The surface covered by this nanobody lay across several strands and adjoining loops of a GFA family protein from unclassified Caballeronia, where glutamates sat among tyrosines and prolines. Every structure and binding effect described here came from a structure prediction model and was at best a plausible estimate, not a measurement.

Target sequence: MSRQFIHEGHCACGAVRVRVFAEPNEVNLCHCMTCRRIHGAPFGVYAIFARDAVEVSGDTIGWESSATGRRHHCPTCGSPVYLAFDGVPEIEVPTGIFDEIGLYPPEYEIWRDTAEPWHDAQGRPRYVRSRPQ

Starting nanobody: QVQLQESGGGLVQAGGSLRLSCAASGNIDGIIRTGWYRQAPGKEREFVASISLLGFTNYADSVKGRFTISRDNAKNTVYLQMNSLKPEDTAVYYCAVYDLRLSSRGGLMDYWGQGTQVTVSS

Folding the sequences together gives this model.
Amino acid sequence: MSRQFIHEGHCACGAVRVRVFAEPNEVNLCHCMTCRRIHGAPFGVYAIFARDAVEVSGDTIGWESSATGRRHHCPTCGSPVYLAFDGVPEIEVPTGIFDEIGLYPPEYEIWRDTAEPWHDAQGRPRYVRSRPQ
Amino acid sequence: QVQLQESGGGLVQAGGSLRLSCAASGNIDGIIRTGWYRQAPGKEREFVASISLLGFTNYADSVKGRFTISRDNAKNTVYLQMNSLKPEDTAVYYCAVYDLRLSSRGGLMDYWGQGTQVTVSS
């Protein structure tokens, strides 16, 4: 029997679709320089799911962004669509790809030392770095 | 540096209910995820439920619709409401927390309680 997804999204051009079948385990906001550059924005926001709760349809191109991390993009429009780490049973999805607004407010922030000086954390806990990979 | 105090376990007849509590104290500022796990004799510890800082929840398939995880931030306490209990729910239940400052990715919990026994008789 087919599984019922609860939310979906896609890259800017629609060629890559993401469907989720559970709530995220957590949602973060990352100020690191890689997130800033990959998104062309002052930060990235990621909903983190169990790997088996996420279905990705369509072709992606991967880029090794760290020793264990690999970021996947739509090869047509360039949208970042997910991030995964070797040996980690979780997958991170940039929240901007979801169709519905307001699903995944960030719960905490990482890499605070590269946050824009005008950024307002709105009471969210802020951490200097993420956990080790 | 984080202390977890579980309570609320006990003996209950099939079809009954229990509410487990997990009170956290100490240096709790890095805790971003709290979960319940259980271990029956002779079996591996298994995931039951989790809750994030803003209340995103996940459940094992075997407990969906029967168990509810919740949190009282003022008391730093996470609850597991267990309804429609079955003999297969018999296990030691553990509270565990994930501390962003300490552990590797992948859902490995950093601090564990000592466990509370839940026994469901038929």

Residues were numbered sequentially along each chain, not by an antibody scheme. In the starting model, the binder's CDR2 loop ran along target Glu23 to Val27 and Tyr104 to Tyr108. CDR1 reached target Glu26, Glu90, Tyr108 and Tyr127, while CDR3 extended to Phe85, Val88 and Arg131. Each candidate was made from, and compared with, the baseline, meaning the best design up to that point.

L53G in CDR2 scored far below the starting design. Binder Leu53 had rested against target Glu107 and Tyr108, with a backbone hydrogen bond to Glu107. The mutant could not be placed reliably, perhaps because glycine removed that packing and loosened the loop.

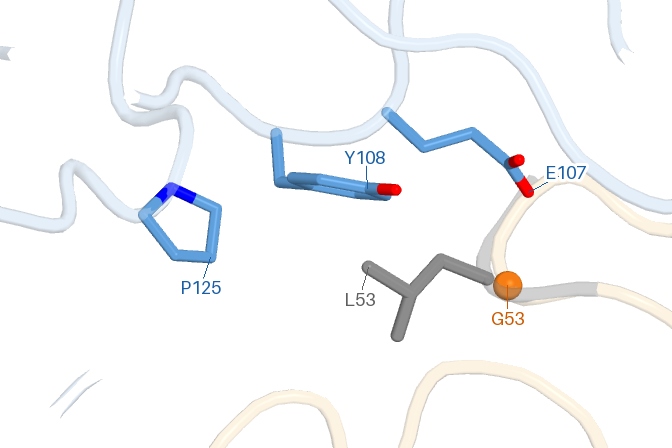
L53G is shown with the old side chain in gray, the new residue in orange, and target Glu107, Tyr108 and Pro125 in blue. Only one of the repeated predictions is pictured each time, with dashes for its possible hydrogen bonds; the text goes by what most predictions agree on, which may be fewer bonds.

With I32M in CDR1 and L102I in CDR3, predicted affinity fell sharply. Binder Ile32 had leaned on target Tyr108, whereas Leu102 only grazed target Pro132. That made the flexible methionine the likelier cause, but the mutations were not separated and no dependable pose emerged.

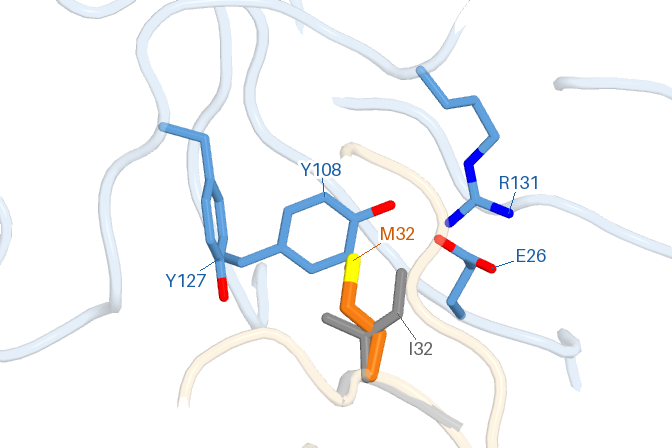
I32M is overlaid on the baseline pose beside target Glu26, Tyr108 and Tyr127.

The combination of F56R, S104I and R105Y was predicted to be strongly deleterious. Binder Phe56 had nestled among target Glu23, Pro24, Val27, Tyr104 and Glu107. In CDR3, Arg105 had paired with target Glu92, and Ser104 made little contact. Losing the ring or the salt bridge could have mattered, but the new binding mode was unresolved.

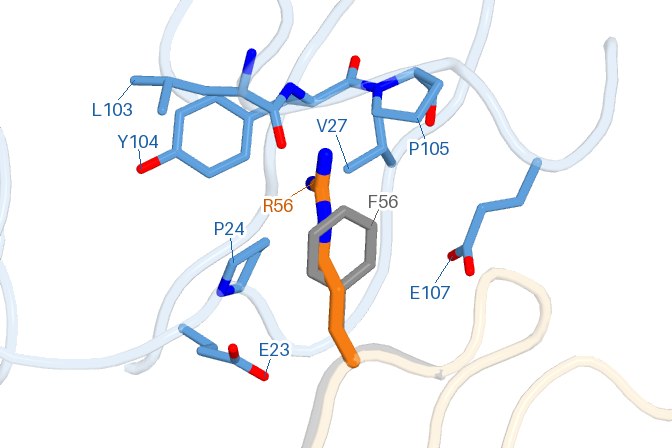
F56R is overlaid on the baseline pose among target Pro24, Val27, Tyr104 and Glu107.

R33T in CDR1 gave much weaker predicted binding. Binder Arg33 had formed salt bridges with target Glu26 and Glu90. A short, neutral threonine presumably could not serve this acidic patch, and the model found no convincing placement.

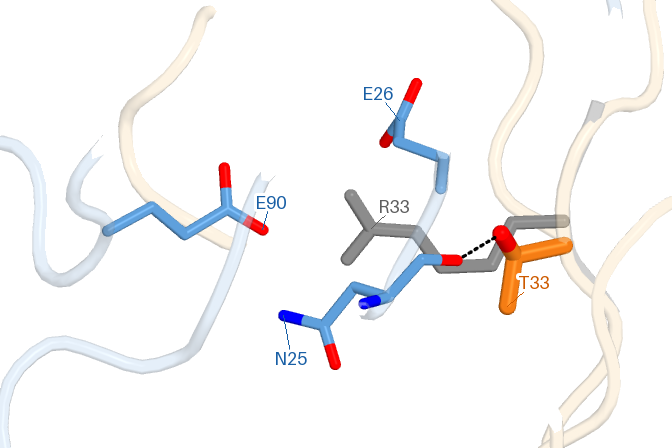
R33T is shown with target Asn25, Glu26 and Glu90.

A candidate carrying I32F, L100P and R105S was far inferior by the score. It altered the binder's contacts with target Tyr108, Tyr127, Arg131 and Glu92 all at once. The resulting pose was uncertain, and no single mutation could be blamed.

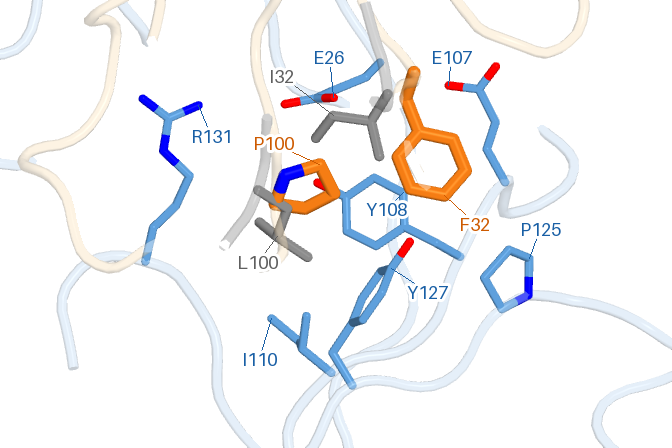
L100P and I32F appear near target Tyr108, Tyr127 and Arg131.

Y98R in CDR3 raised predicted affinity greatly and became the baseline. Binder Tyr98 had packed against and hydrogen-bonded to target Arg131. Arg98 instead formed a salt bridge with target Glu26, which apparently outweighed having the positive Arg131 nearby. Binder Ile32 and Arg33 also settled against Glu26, while Leu53 shifted from target Tyr108 to Pro125.

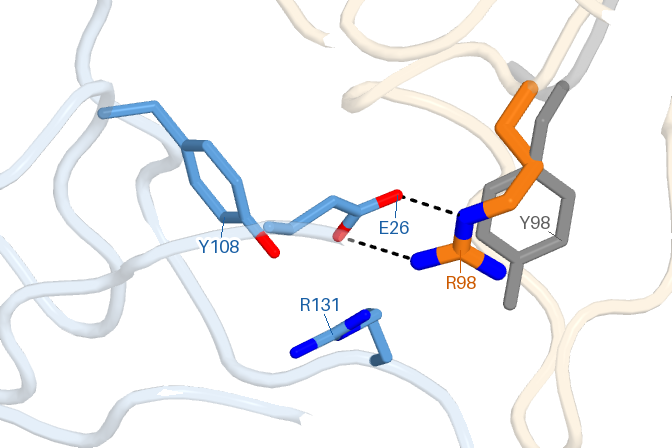
Y98R is shown with target Glu26, Tyr108 and Arg131.

On that background, L54W in CDR2 scored far lower. Binder Leu54 had touched target Pro105 and Glu107. Tryptophan kept Glu107 and added a hydrogen bond to its backbone, but lost Pro105, suggesting that leucine's fit was worth more than the extra bond.

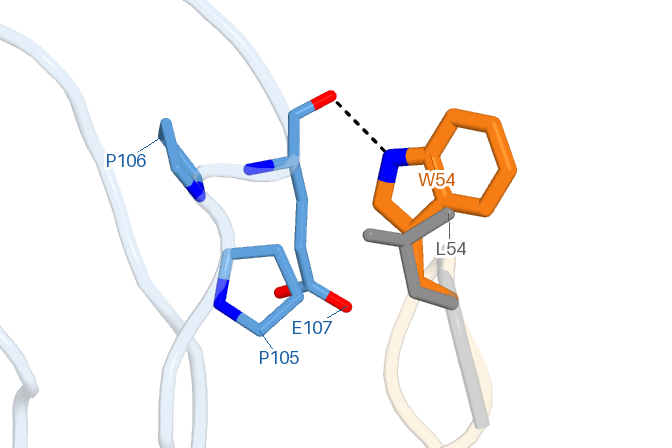
L54W appears beside target Pro105, Pro106 and Glu107.

Predicted binding was much weaker with N58Q in CDR2. Binder Asn58 had hydrogen-bonded to target Asn25 and the backbone of Glu23 and Pro24. Glutamine retained only the Glu23 bond, probably because its additional methylene carried the amide out of register.

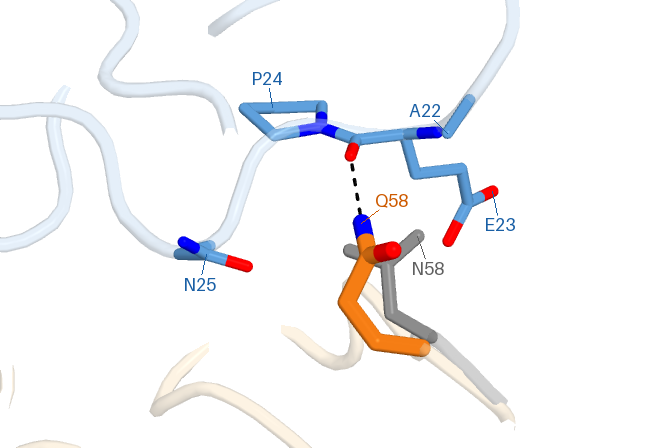
N58Q is shown along target Glu23, Pro24 and Asn25.

Together, I32V and L100N were superior by the score, and both were carried forward. Binder Val32 kept target Glu26 and Tyr108 and added Tyr127, while Asn100 stayed on those tyrosines but left Pro125. Binder Leu53 returned to target Tyr108, and Arg98 gained a hydrogen bond to it, although Arg105 lost its salt bridge. The pair seemed to improve seating around the tyrosines.

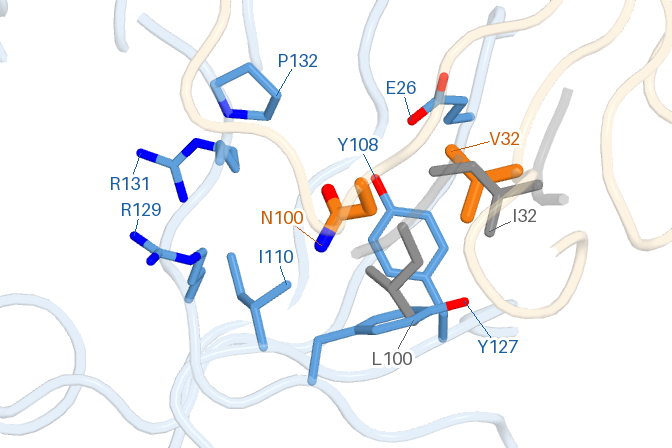
L100N and I32V appear with target Glu26, Tyr108 and Tyr127.

R33F with D99S made predicted affinity fall steeply. Binder Phe33 still lay against target Asn25 and Glu26 but could form no salt bridges, and a new one from binder Arg98 to target Glu90 evidently did not compensate. Binder Asp99 had no lasting target contact, though its replacement may have disturbed CDR3.

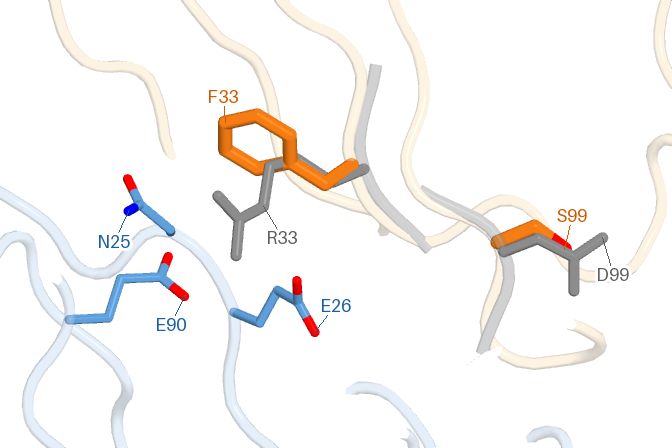
R33F and D99S are shown with target Asn25, Glu26 and Glu90.

The CDR3 mutations N100P, L102I and S103W were jointly predicted to be beneficial and entered the baseline. Where binder Ser103 had only brushed target Pro132, tryptophan spread over Phe85, Val88, Arg131 and Pro132. Binder Pro100 kept the tyrosine contacts and gained a backbone hydrogen bond to target Ser130, while Ile102 made no consistent contact. Burial of the indole was a plausible but unisolated cause. Proline at 100, present in an earlier rejected candidate, was tolerated here.

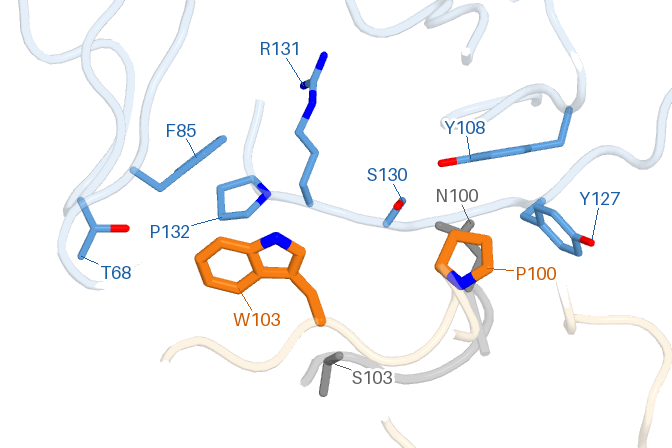
N100P and S103W appear among target Phe85, Tyr127, Ser130, Arg131 and Pro132.

G30S plus R33L scored below this baseline. Binder position 30 remained at the fringe of target Tyr127. Leu33 preserved packing on target Asn25 and Glu26 but gave up the salt bridges, again pointing to the missing charge.

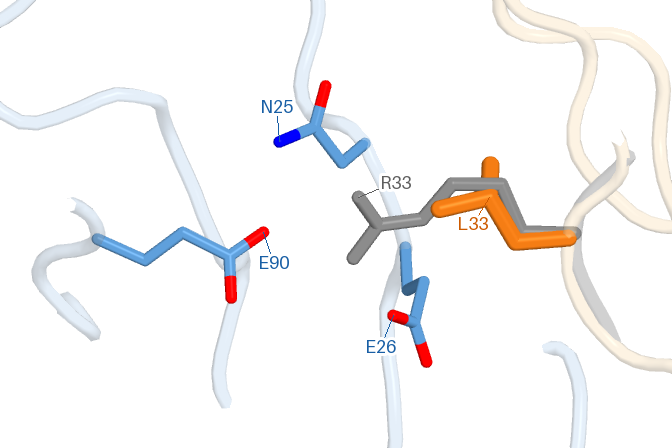
R33L is shown beside target Asn25, Glu26 and Glu90.

For L54I, R98E and R105P combined, predicted binding was far weaker. No trustworthy pose was obtained. Reversing the charge of binder Arg98 would be expected to repel its former partner, target Glu26, although the branched isoleucine or the proline could also have distorted a loop.

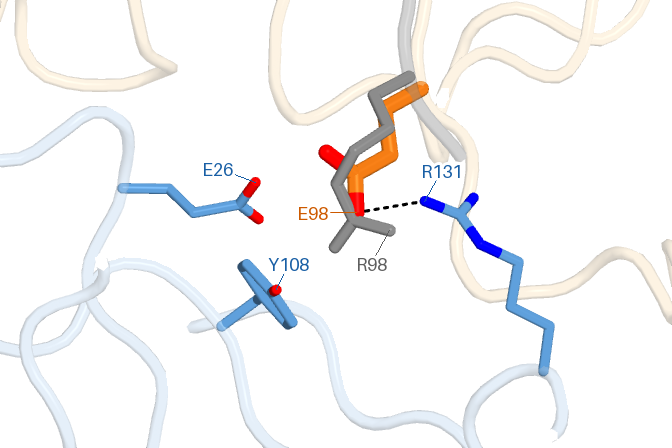
R98E appears with target Glu26, Tyr108 and Arg131.

The CDR2 pair S50A and L53W was inferior by the score. Binder Ser50 had scarcely engaged the target. Trp53 held on to target Glu107 but lost Tyr108, and binder Arg33 lost its salt bridges, as though the bulky ring had displaced the neighboring loop.

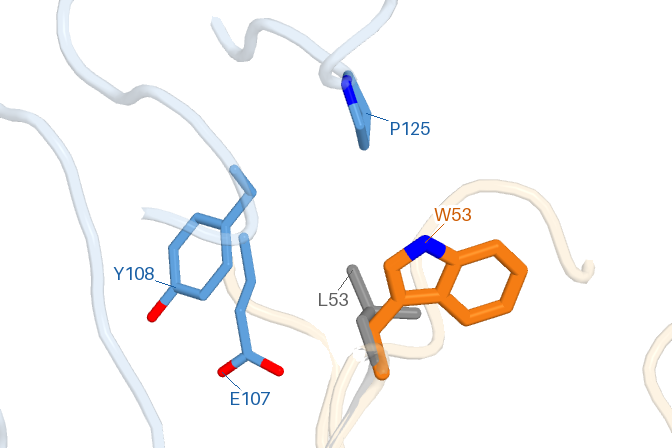
L53W is shown near target Glu107, Tyr108 and Pro125.

D29T with R105T was predicted to be roughly neutral and was not retained. Binder position 29 bonded to target Tyr127 through its backbone, which threonine could do equally well. Binder Arg105 by then only skimmed target Gly87, leaving little to lose.

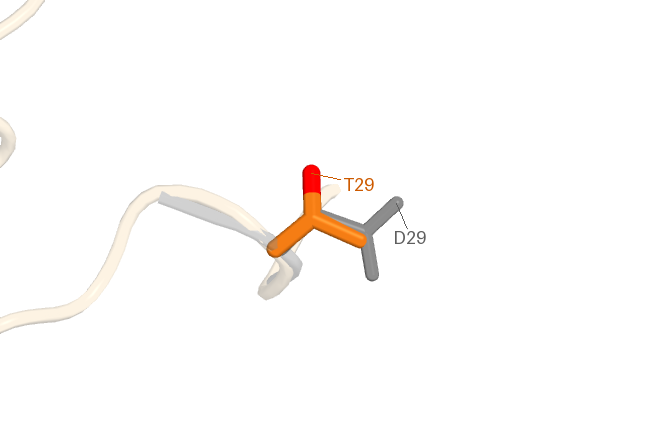
D29T is shown with no target residue close enough to draw.

F56L lowered predicted affinity. Binder Phe56 had covered target Pro24, Val27, Tyr104 and Glu107, but leucine reached only Pro24, and neighboring Leu54 and Thr57 lost contacts too. The site appeared to need the breadth of an aromatic ring as well as hydrophobicity.

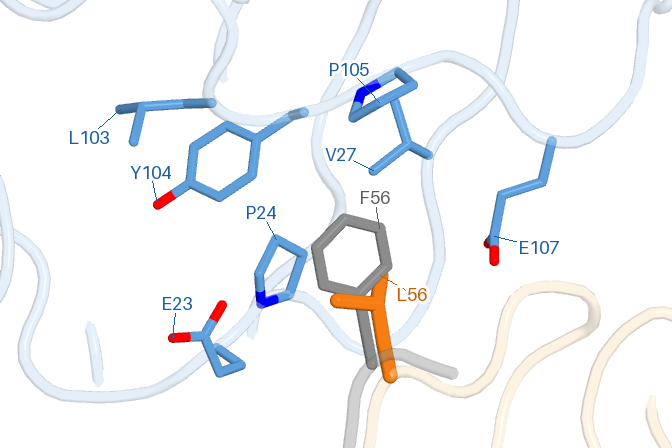
F56L appears among target Pro24, Val27, Tyr104 and Glu107.

A candidate with L53I and R98A scored far below the baseline. Binder Ile53 reproduced leucine's contacts, whereas Ala98 lost the salt bridge to target Glu26 and the hydrogen bond to Tyr108. Removing the arginine was therefore the more likely cause.

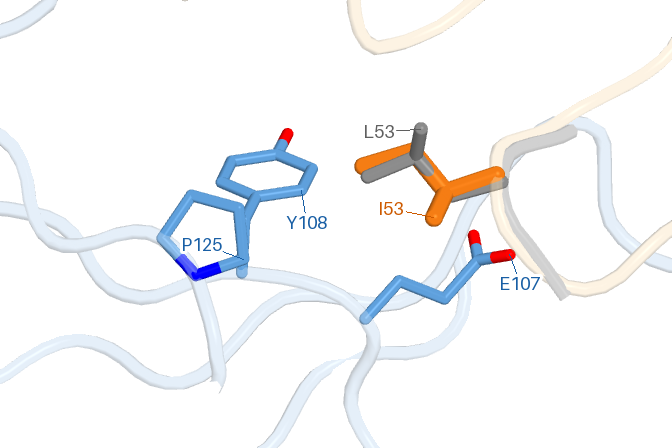
L53I is shown with target Glu107, Tyr108 and Pro125.

R33H was predicted to be deleterious. Binder His33 kept the packing and hydrogen-bonded to target Glu26, but the salt bridges to Glu26 and Glu90 disappeared. Being shorter and mostly uncharged, histidine was probably only a partial substitute for arginine.

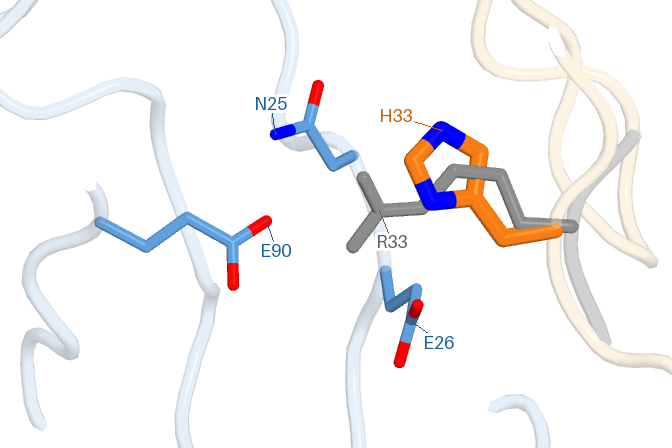
R33H appears beside target Asn25, Glu26 and Glu90.

The best design overall carried I32V, Y98R, L100P, L102I and S103W relative to the start. It scored far above the starting nanobody, and its interface was modelled with confidence.

Final nanobody: QVQLQESGGGLVQAGGSLRLSCAASGNIDGIVRTGWYRQAPGKEREFVASISLLGFTNYADSVKGRFTISRDNAKNTVYLQMNSLKPEDTAVYYCAVRDPRIWSRGGLMDYWGQGTQVTVSS

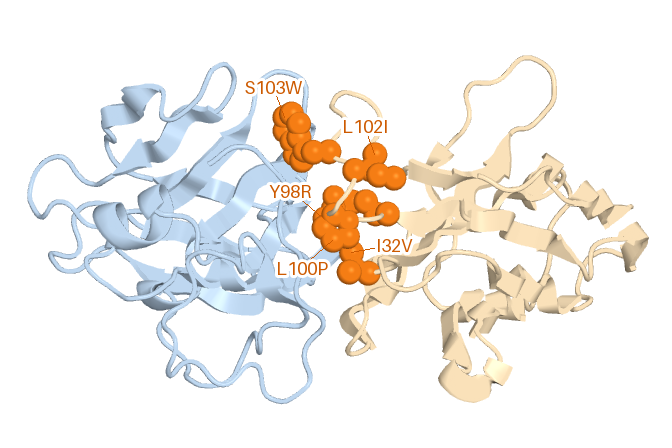
The final complex is shown with the target in pale blue, the binder in pale orange, and side chains that differ from the start as orange spheres.

The predictions favored long, positive side chains facing the target's acidic patch: binder Arg33 at target Glu26 and Glu90, and Arg98 at target Glu26 and Tyr108. In CDR2 they favored the original shapes, with Leu53 and Leu54 around target Glu107, aromatic Phe56 against target Pro24, Val27 and Tyr104, and the short amide of Asn58 beside target Glu23 and Asn25. On evidence from combined mutations only, they also favored compact Val32 and Pro100 against target Tyr108 and Tyr127, and a large aromatic at binder position 103 over target Phe85, Val88 and Pro132. Binder positions 29 and 105 tolerated threonine in the final background. The changes to avoid, by these predictions, were removing the positive charge at binder position 33 or 98, placing glycine at 53 or tryptophan at 53 or 54, giving up the ring at 56, and lengthening the amide at 58.